# Fitting a nanobody to a ChrB C-terminal domain

A surface that mixes charged and oily groups poses two problems: a binder has to cover the hydrophobic side chains, and it has to replace the water it strips from the polar ones. This site, on a bacterial ChrB C-terminal domain-containing protein, set an acidic loop beside hydrophobic side chains and a few basic ones.

Target sequence: MKWVTRAHVHVDRVACPWLISRFIDAQAEFIFVAEELVLEEIRKEGAIPFDIEDAELGHQEGQCSFISILKKYRIKDPAVWALAEVVNAADTDKMNENPFASGLEAIARGFSLTHPNDFENLEKQFPVYDALYAYFRLNKG

Starting nanobody: QVQLQESGGGLVQAGGSLRLSCAVSGITFSINDMYWYRQAPGKQRELVAIIFLKDRTLYADSAKGRFTISRDNTKNTVYLQMDNLKPEDTAVYYCNAYEGLEYYWGQGTQVTVSS

Structure prediction before any mutation:
């Protein structure tokens, strides 16, 4: 399946591809474009929009897109939900609500500087999300 | 059981108008993006319009300025108002929703625009 969002990934637009590729669609292909080109990718590729303003897999009621995807796909894994709290706090500027949130935001900002290409960025950040998930499996699960 | 039922198609003269409706069940309508597609004879199905949550919309270039997508969450219904219709708008019109890893389609409604 093809999935589309805005280019220049940060926090939610890294976390959501990780969630999709690990738990939902092992054959996921991601498309990153300027926001004005999103409709064209939906039209020509049949891509599923995520983290797009007011889309069903976007921010809802002050919560990040990662949470919207978990709810849509009814994912119950407690470690993924613990990770969701980190992602939500980091992505919605609520750093004081989770002790890992400022660290995750700083890592995402750092990779935007060192790896501005979105595919290279995801490739480098996915191991961070894999490690956090493993940590939460041990400590929250 | 996701079910989508289109209605409101028919024969109309060029320059005329039609309003299509799509009744939706088996999903939580108020939190789903809704799509209109069309398929002309011998052509591939093409996207016409999207309505996101809170009435945010996107249109294909062929529809901009002539078509208006809207939704009524109290009736679980999405609409396509089509104005200034042209013969090239002749197609079967489908509403569509995404659920799981699958798109769900209605049976379609025929729109025929005579010159």
């Amino acid at each position: 399946m093809k999935w589309v969002t805005r280019a220049h990934v940060h926090v939610d637009r890294v976390a959501c591809p990780w969630l999709i590729s690990r738990f939902i669609d092992a054959q996921a292909e991601f498309i990153f474009v300027a926001e004005e080109l999103v409709l064209e990718e939906i039209r020509k590729e049949g891509a599923i929009p995520f983290d797009i303003e007011d889309a069903e897999l976007g921010h809802q009621e002050g919560q990040c897109s990662f949470i919207s995807i978990l709810k849509k796909y009814r994912i119950k894994d407690p470690a993924v939900w613990a990770l969701a709290e980190v992602v939500n706090a980091a992505d919605t500027d609520k750093m004081n609500e989770n002790p890992f949130a400022s660290g995750l935001e700083a890592i995402a900002r750092g990779f935007s500087l060192t790896h501005p290409n979105d595919f290279e960025n995801l490739e480098k950040q996915f191991p961070v999300y894999d490690a956090l998930y493993a940590y939460f499996r041990l400590n929250k699960g | 059981q996701v079910q989508l039922q289109e209605s409101g198609g028919g024969l109309v003269q060029a320059g005329g108008s039609l309003r299509l409706s799509c009744a939706v069940s088996g999903i939580t309508f108020s939190i789903n993006d809704m799509y209109w597609y069309r398929q002309a004879p011998g052509k591939q199905r093409e996207l016409v319009a999207i309505i996101f949550l809170k009435d945010r919309t996107l249109y294909a270039d062929s529809a901009k300025g002539r078509f208006t997508i809207s939704r009524d969450n109290t009736k679980n219904t999405v609409y396509l108002q089509m104005d200034n219709l042209k013969p090239e708008d002749t197609a079967v019109y489908y509403c569509n929703a995404y659920e799981g890893l699958e798109y769900y389609w209605g049976q379609g409604t025929q729109v025929t625009v005579s010159s």

All structures, and the effect of every swap, were computational predictions rather than measurements. Each round was compared with the baseline, the best design up to then. Numbering runs sequentially along each chain, without an antibody scheme, and residues belong to the nanobody unless marked as the target's.

## Round 1: Arg56Asp

Arg56Asp, in CDR2, gave a far poorer predicted binder. Arginine had lain against target Glu53 and Asp54, hydrogen-bonding to the former's backbone. The variant could not be placed reliably, plausibly because the swap removed a positive charge suited to this acidic loop and added a repelling one.

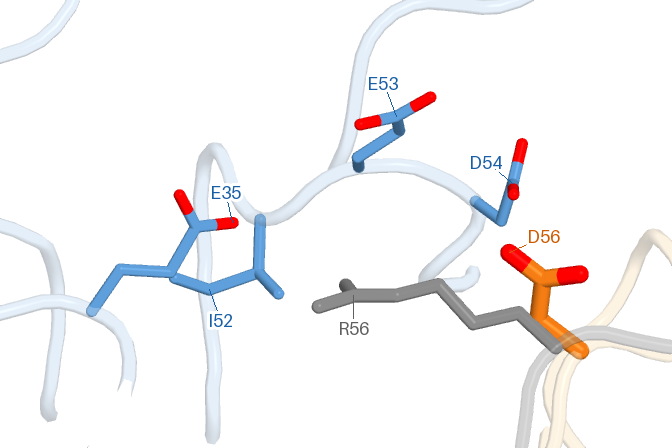
Arg56Asp near target Glu35, Glu53 and Asp54, with the old side chain gray, the new one orange and target residues blue. Throughout, dashed lines are the polar contacts of just the one model drawn; the text follows the consensus of the predictions, so the two can differ.

## Round 2: Lys54Tyr

Lys54Tyr in CDR2 left predicted affinity about the same and was not kept. Tyrosine rested on target Asp54 as lysine had, and Ile50 gained contact with target Leu39. The lysine's charge appeared dispensable.

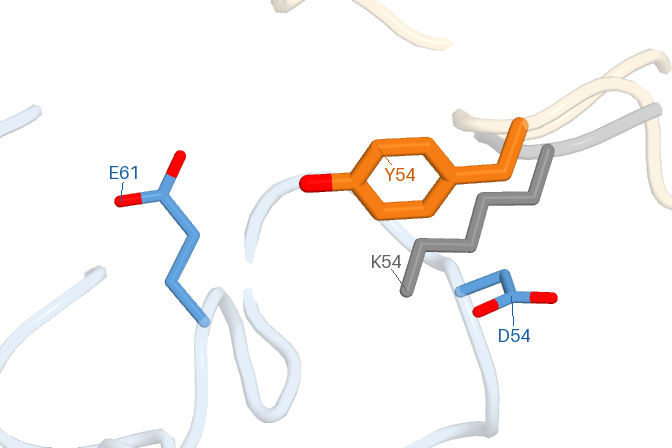
Lys54Tyr beside target Asp54 and Glu61.

## Round 3: Leu101Tyr

The CDR3 swap Leu101Tyr was expected to hurt. Leucine had nestled against target Trp3 and Asp25. A larger, more rigid side chain may have fitted less well, though the variant's position was too uncertain to tell.

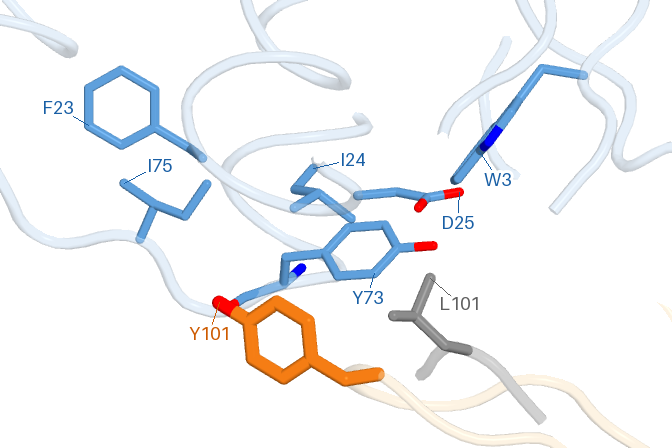
Leu101Tyr among target Trp3, Ile24, Asp25 and Tyr73.

## Round 4: Asn32Lys

With Asn32Lys in CDR1, the design ranked higher and became the baseline. Asparagine had hydrogen-bonded to target Lys72, whereas lysine formed a salt bridge with target Glu56. That attraction apparently outweighed having the like charge of target Lys72 nearby. CDR2 also engaged more fully: Ile50 reached target Leu39, Phe52 met target Ile52, and Lys54 gained a backbone-to-backbone hydrogen bond with target Asp54.

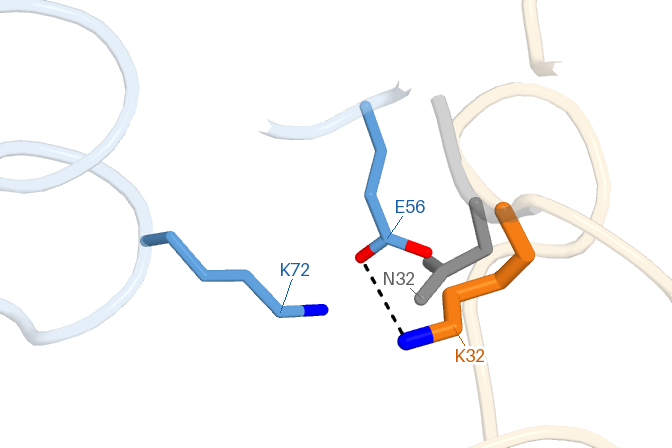
Asn32Lys with target Glu56 and Lys72.

## Round 5: Arg56Gly, Tyr59Glu and Leu101Trp

Together, Arg56Gly, Tyr59Glu and Leu101Trp lowered predicted affinity sharply. In the baseline, Arg56 had a salt bridge to target Glu35, Tyr59 grazed target Leu39, and Leu101 touched target Met1, Trp3 and Asp25. No dependable arrangement emerged for the variant. Earlier rounds made positions 56 and 101 the suspects, but blame could not be divided.

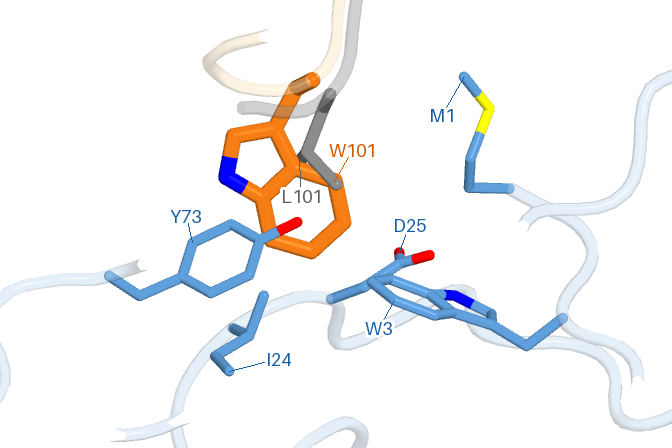
Leu101Trp near target Met1, Trp3 and Asp25.

## Round 6: Tyr35Asp, Arg56Tyr and Leu101Phe

The design carrying Tyr35Asp, Arg56Tyr and Leu101Phe ranked far lower. Its placement was unreliable, leaving the new contacts unknown. It put a charge where Tyr35 had covered target Ile42, removed the arginine paired with target Glu35, and enlarged the side chain facing target Trp3. Any of these might have contributed.

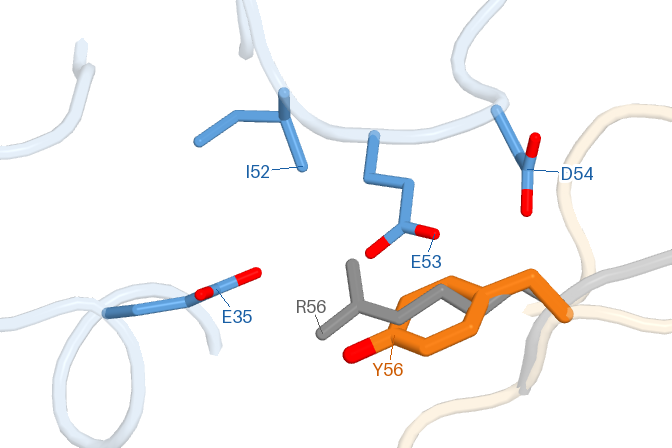
Arg56Tyr, overlaid on the earlier design's pose, near target Glu35, Glu53 and Asp54.

## Round 7: Leu58Asn

Predicted affinity fell with Leu58Asn in CDR2. Asparagine still touched target Leu39, but a polar amide was probably a poorer partner for that hydrocarbon side chain. Elsewhere, Phe52 lost contact with target Ile52, and Arg56 lost its salt bridge to target Glu35.

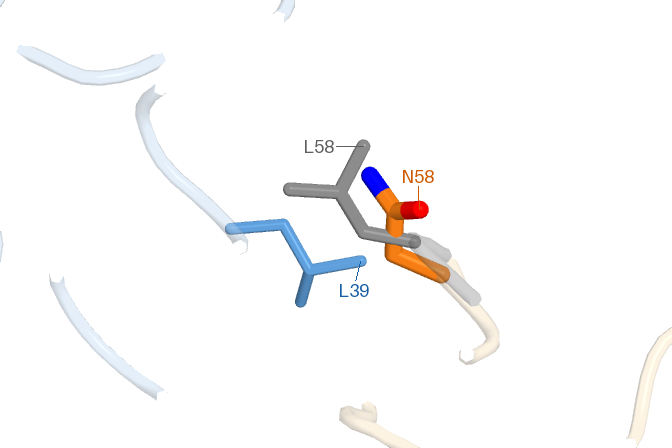
Leu58Asn beside target Leu39.

## Round 8: Phe52Thr, Tyr59His and Tyr98Asp

Phe52Thr, Tyr59His and Tyr98Asp made a much poorer predicted binder. Phe52 had spanned target Ile52, Asp54 and Ala55, Tyr59 had skimmed target Leu39, and Tyr98 had leaned on target Ile48. The variant had no trustworthy binding geometry, so lost hydrophobic cover at positions 52 and 98 was only a plausible explanation.

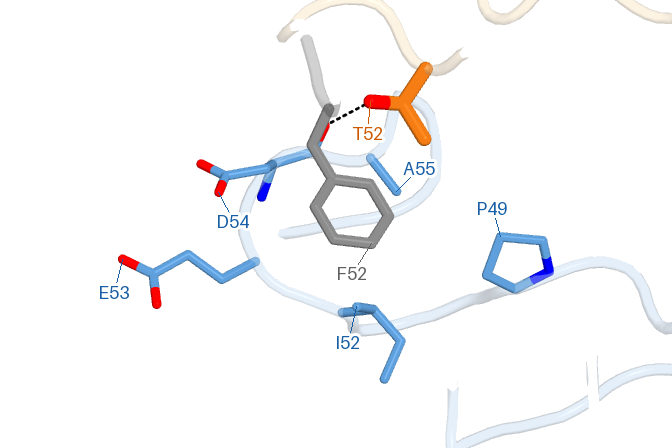
Phe52Thr near target Ile52, Asp54 and Ala55.

## Round 9: Leu53Val, Lys54Ser and Leu101Ile

Combining Leu53Val, Lys54Ser and Leu101Ile was expected to hurt. Valine kept the backbone bond to target Asp54 but no longer reached target Gln60. Serine hydrogen-bonded to target Asp54, while lysine's bonds to the backbones of target Asp54 and His59 disappeared. Isoleucine retained only target Trp3, and Phe52 lost target Ile52. Sparser packing overall may have explained the drop.

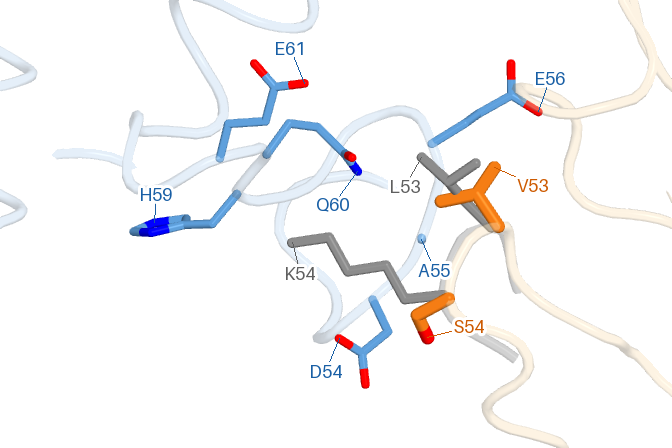
Leu53Val and Lys54Ser near target Asp54, Glu56, His59 and Gln60.

## Round 10: Tyr59Arg

Tyr59Arg ranked about level with the baseline and was not carried forward. Both side chains merely brushed target Leu39, suggesting that this peripheral position contributed little.

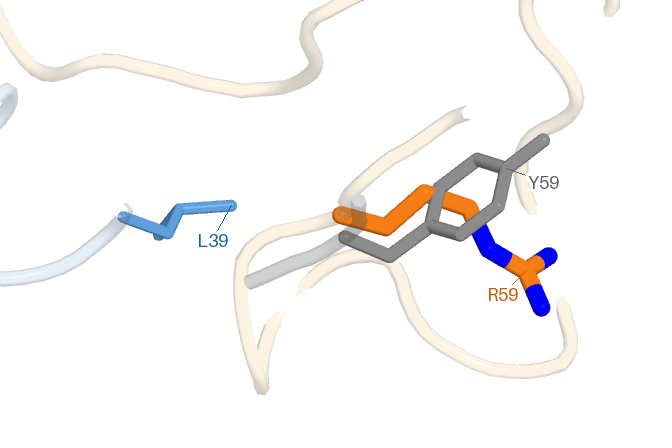
Tyr59Arg near target Leu39.

## Round 11: Tyr103Phe

Tyr103Phe in CDR3 was expected neither to help nor to hurt, so tyrosine stayed. Phenylalanine preserved the contact with target Met1 and lay against target Gly46, whose backbone had been tyrosine's hydrogen-bond partner. That bond seemed to offer little net benefit, as often happens when water can substitute.

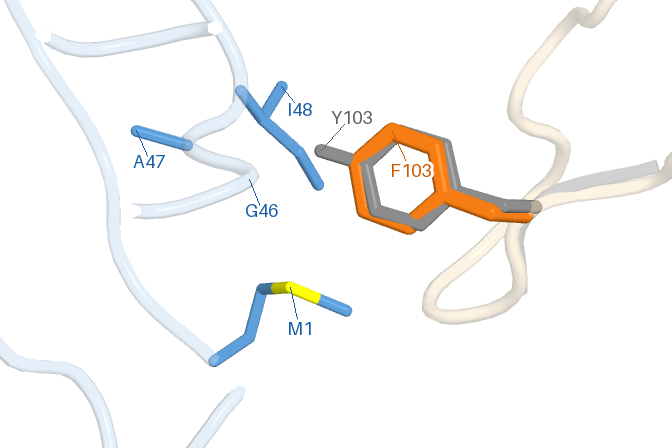
Tyr103Phe with target Met1, Gly46, Ala47 and Ile48.

## Round 12: Ile50Leu, Gly100Asp and Leu101Thr

Predicted affinity was far lower after Ile50Leu, Gly100Asp and Leu101Thr. Ile50 had contacted target Leu39 and Ile42, the Gly100 backbone had hydrogen-bonded to target Tyr73, and Leu101 had covered the patch around target Trp3. The new complex was too uncertain to interpret. Replacing glycine may have strained CDR3, but no swap was isolated.

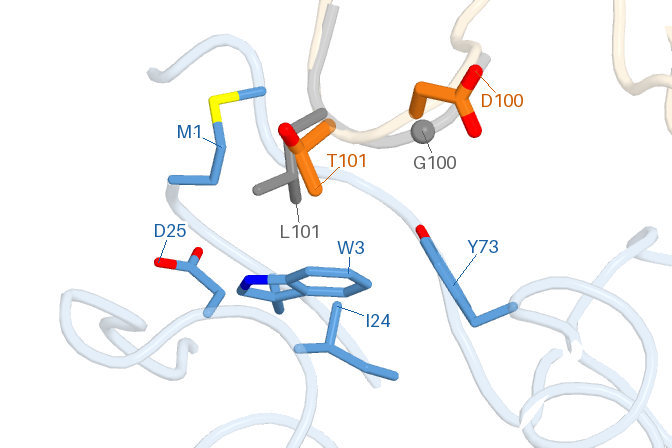
Leu101Thr and Gly100Asp near target Trp3, Asp25 and Tyr73.

## Round 13: Ile31Ser, Leu53Arg and Lys54Gly

Ile31Ser, Leu53Arg and Lys54Gly produced a far better predicted binder, and all three entered the baseline. Ile31 had scarcely reached target Glu56, while serine hydrogen-bonded to target Lys72 through both backbone and side chain. Arg53 kept leucine's contacts with target Asp54, Glu56 and Gln60, adding positive charge near the acidic loop without forming a salt bridge.

Gly54 retained only the backbone bond to target Asp54, and Arg56 lost its bond to the backbone of target Glu53. The serine's bonds and the relocated charge were both plausible sources of the gain, but the credit belonged to the combination.

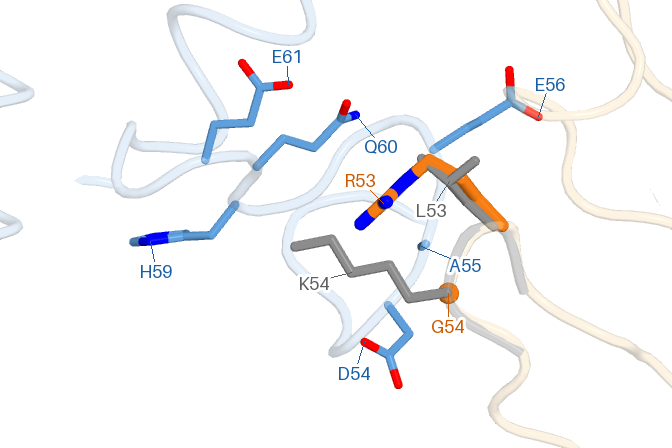
Leu53Arg and Lys54Gly near target Asp54, Glu56, His59 and Gln60.

## Round 14: Phe52Val

Phe52Val ranked lower. Valine still touched target Asp54 and Ala55 but fell short of target Ile52, suggesting that the ring's reach mattered. Arg53 lost contact with target Glu56 and bonded to the backbone of target Asp54 through its side chain instead of its own backbone. New hydrogen bonds, from Arg56 to the backbone of target Glu53 and from Tyr98 to target Glu56, evidently did not compensate.

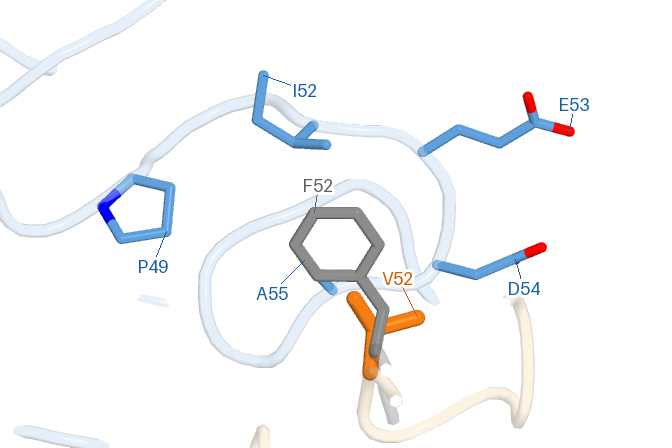
Phe52Val near target Ile52, Asp54 and Ala55.

## Round 15: Tyr98Leu

Tyr98Leu in CDR3 was expected to help and joined the baseline. Like tyrosine, leucine sat against target Ile48, where its smaller aliphatic shape may have let the interface settle better. Arg56 gained a salt bridge to target Glu53 and a hydrogen bond to its backbone. The Tyr103 hydrogen bond moved from the backbone of target Gly46 to that of target Ala47, and Lys32 lost its packing against target Glu56 but kept the salt bridge.

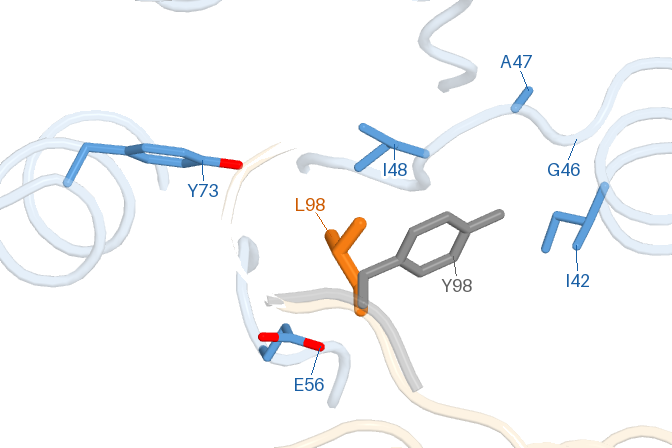
Tyr98Leu among target Ile42, Ile48, Glu56 and Tyr73.

## Round 16: Ser31Thr, Phe52Leu and Arg53Leu

Ser31Thr, Phe52Leu and Arg53Leu together reduced predicted affinity. Thr31 and Leu53 preserved their predecessors' contacts, although position 53 lost its charge. Leu52 missed target Ile52, as valine had, and Arg56 lost its packing and salt bridge with target Glu53. This was consistent with a preference for phenylalanine, without isolating it.

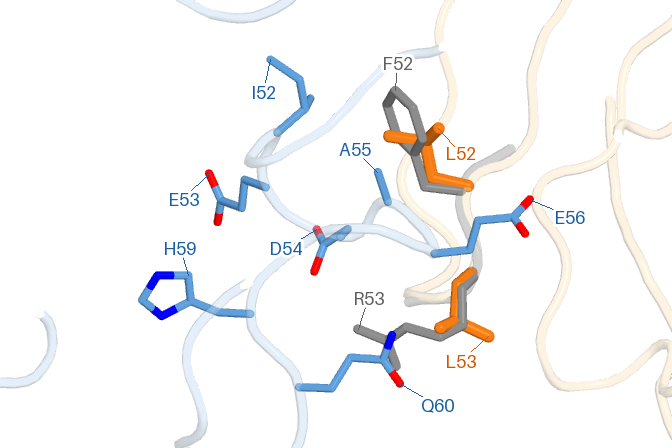
Arg53Leu and Phe52Leu near target Ile52, Glu53, Asp54 and Glu56.

## The resulting design

The best design came from round 15 and carried Ile31Ser, Asn32Lys, Leu53Arg, Lys54Gly and Tyr98Leu. It ranked far higher than the start, with a confidently predicted interface.

Final nanobody: QVQLQESGGGLVQAGGSLRLSCAVSGITFSSKDMYWYRQAPGKQRELVAIIFRGDRTLYADSAKGRFTISRDNTKNTVYLQMDNLKPEDTAVYYCNALEGLEYYWGQGTQVTVSS

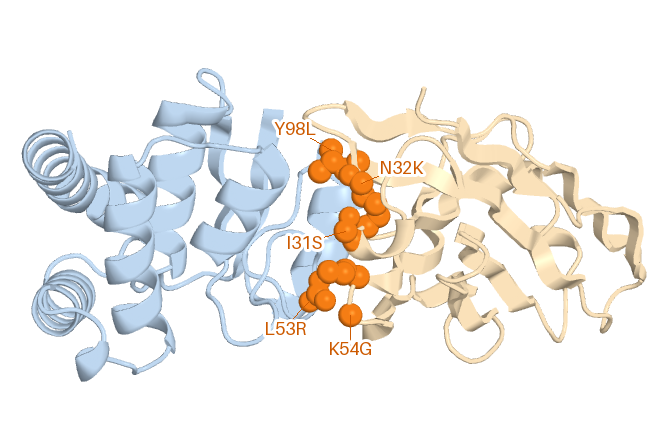
The final complex, with the target pale blue, the nanobody pale orange and side chains that differ from the start as orange spheres.

## What this target wants from a binder

The predictions favored positive side chains facing the target's acids: Lys32 at target Glu56, and Arg56 at target Glu35 and Glu53. Ser31, Arg53 and Gly54 were favored as a set, with the serine bonding to target Lys72 and the other two pairing backbones with target Asp54.

They also favored hydrophobic side chains of a suitable size: Phe52 reaching target Ile52, Leu58 on target Leu39, Leu98 on target Ile48 and Leu101 by target Trp3. Positions 54, 59 and 103 each tolerated a single swap.

The changes to avoid, by these predictions, were an acid at 56, a smaller side chain at 52, a polar one at 58 and a bulky aromatic at 101. Acids at 35, 59, 98 and 100 appeared only in combinations that ranked far lower, so they remained suspect but individually untested.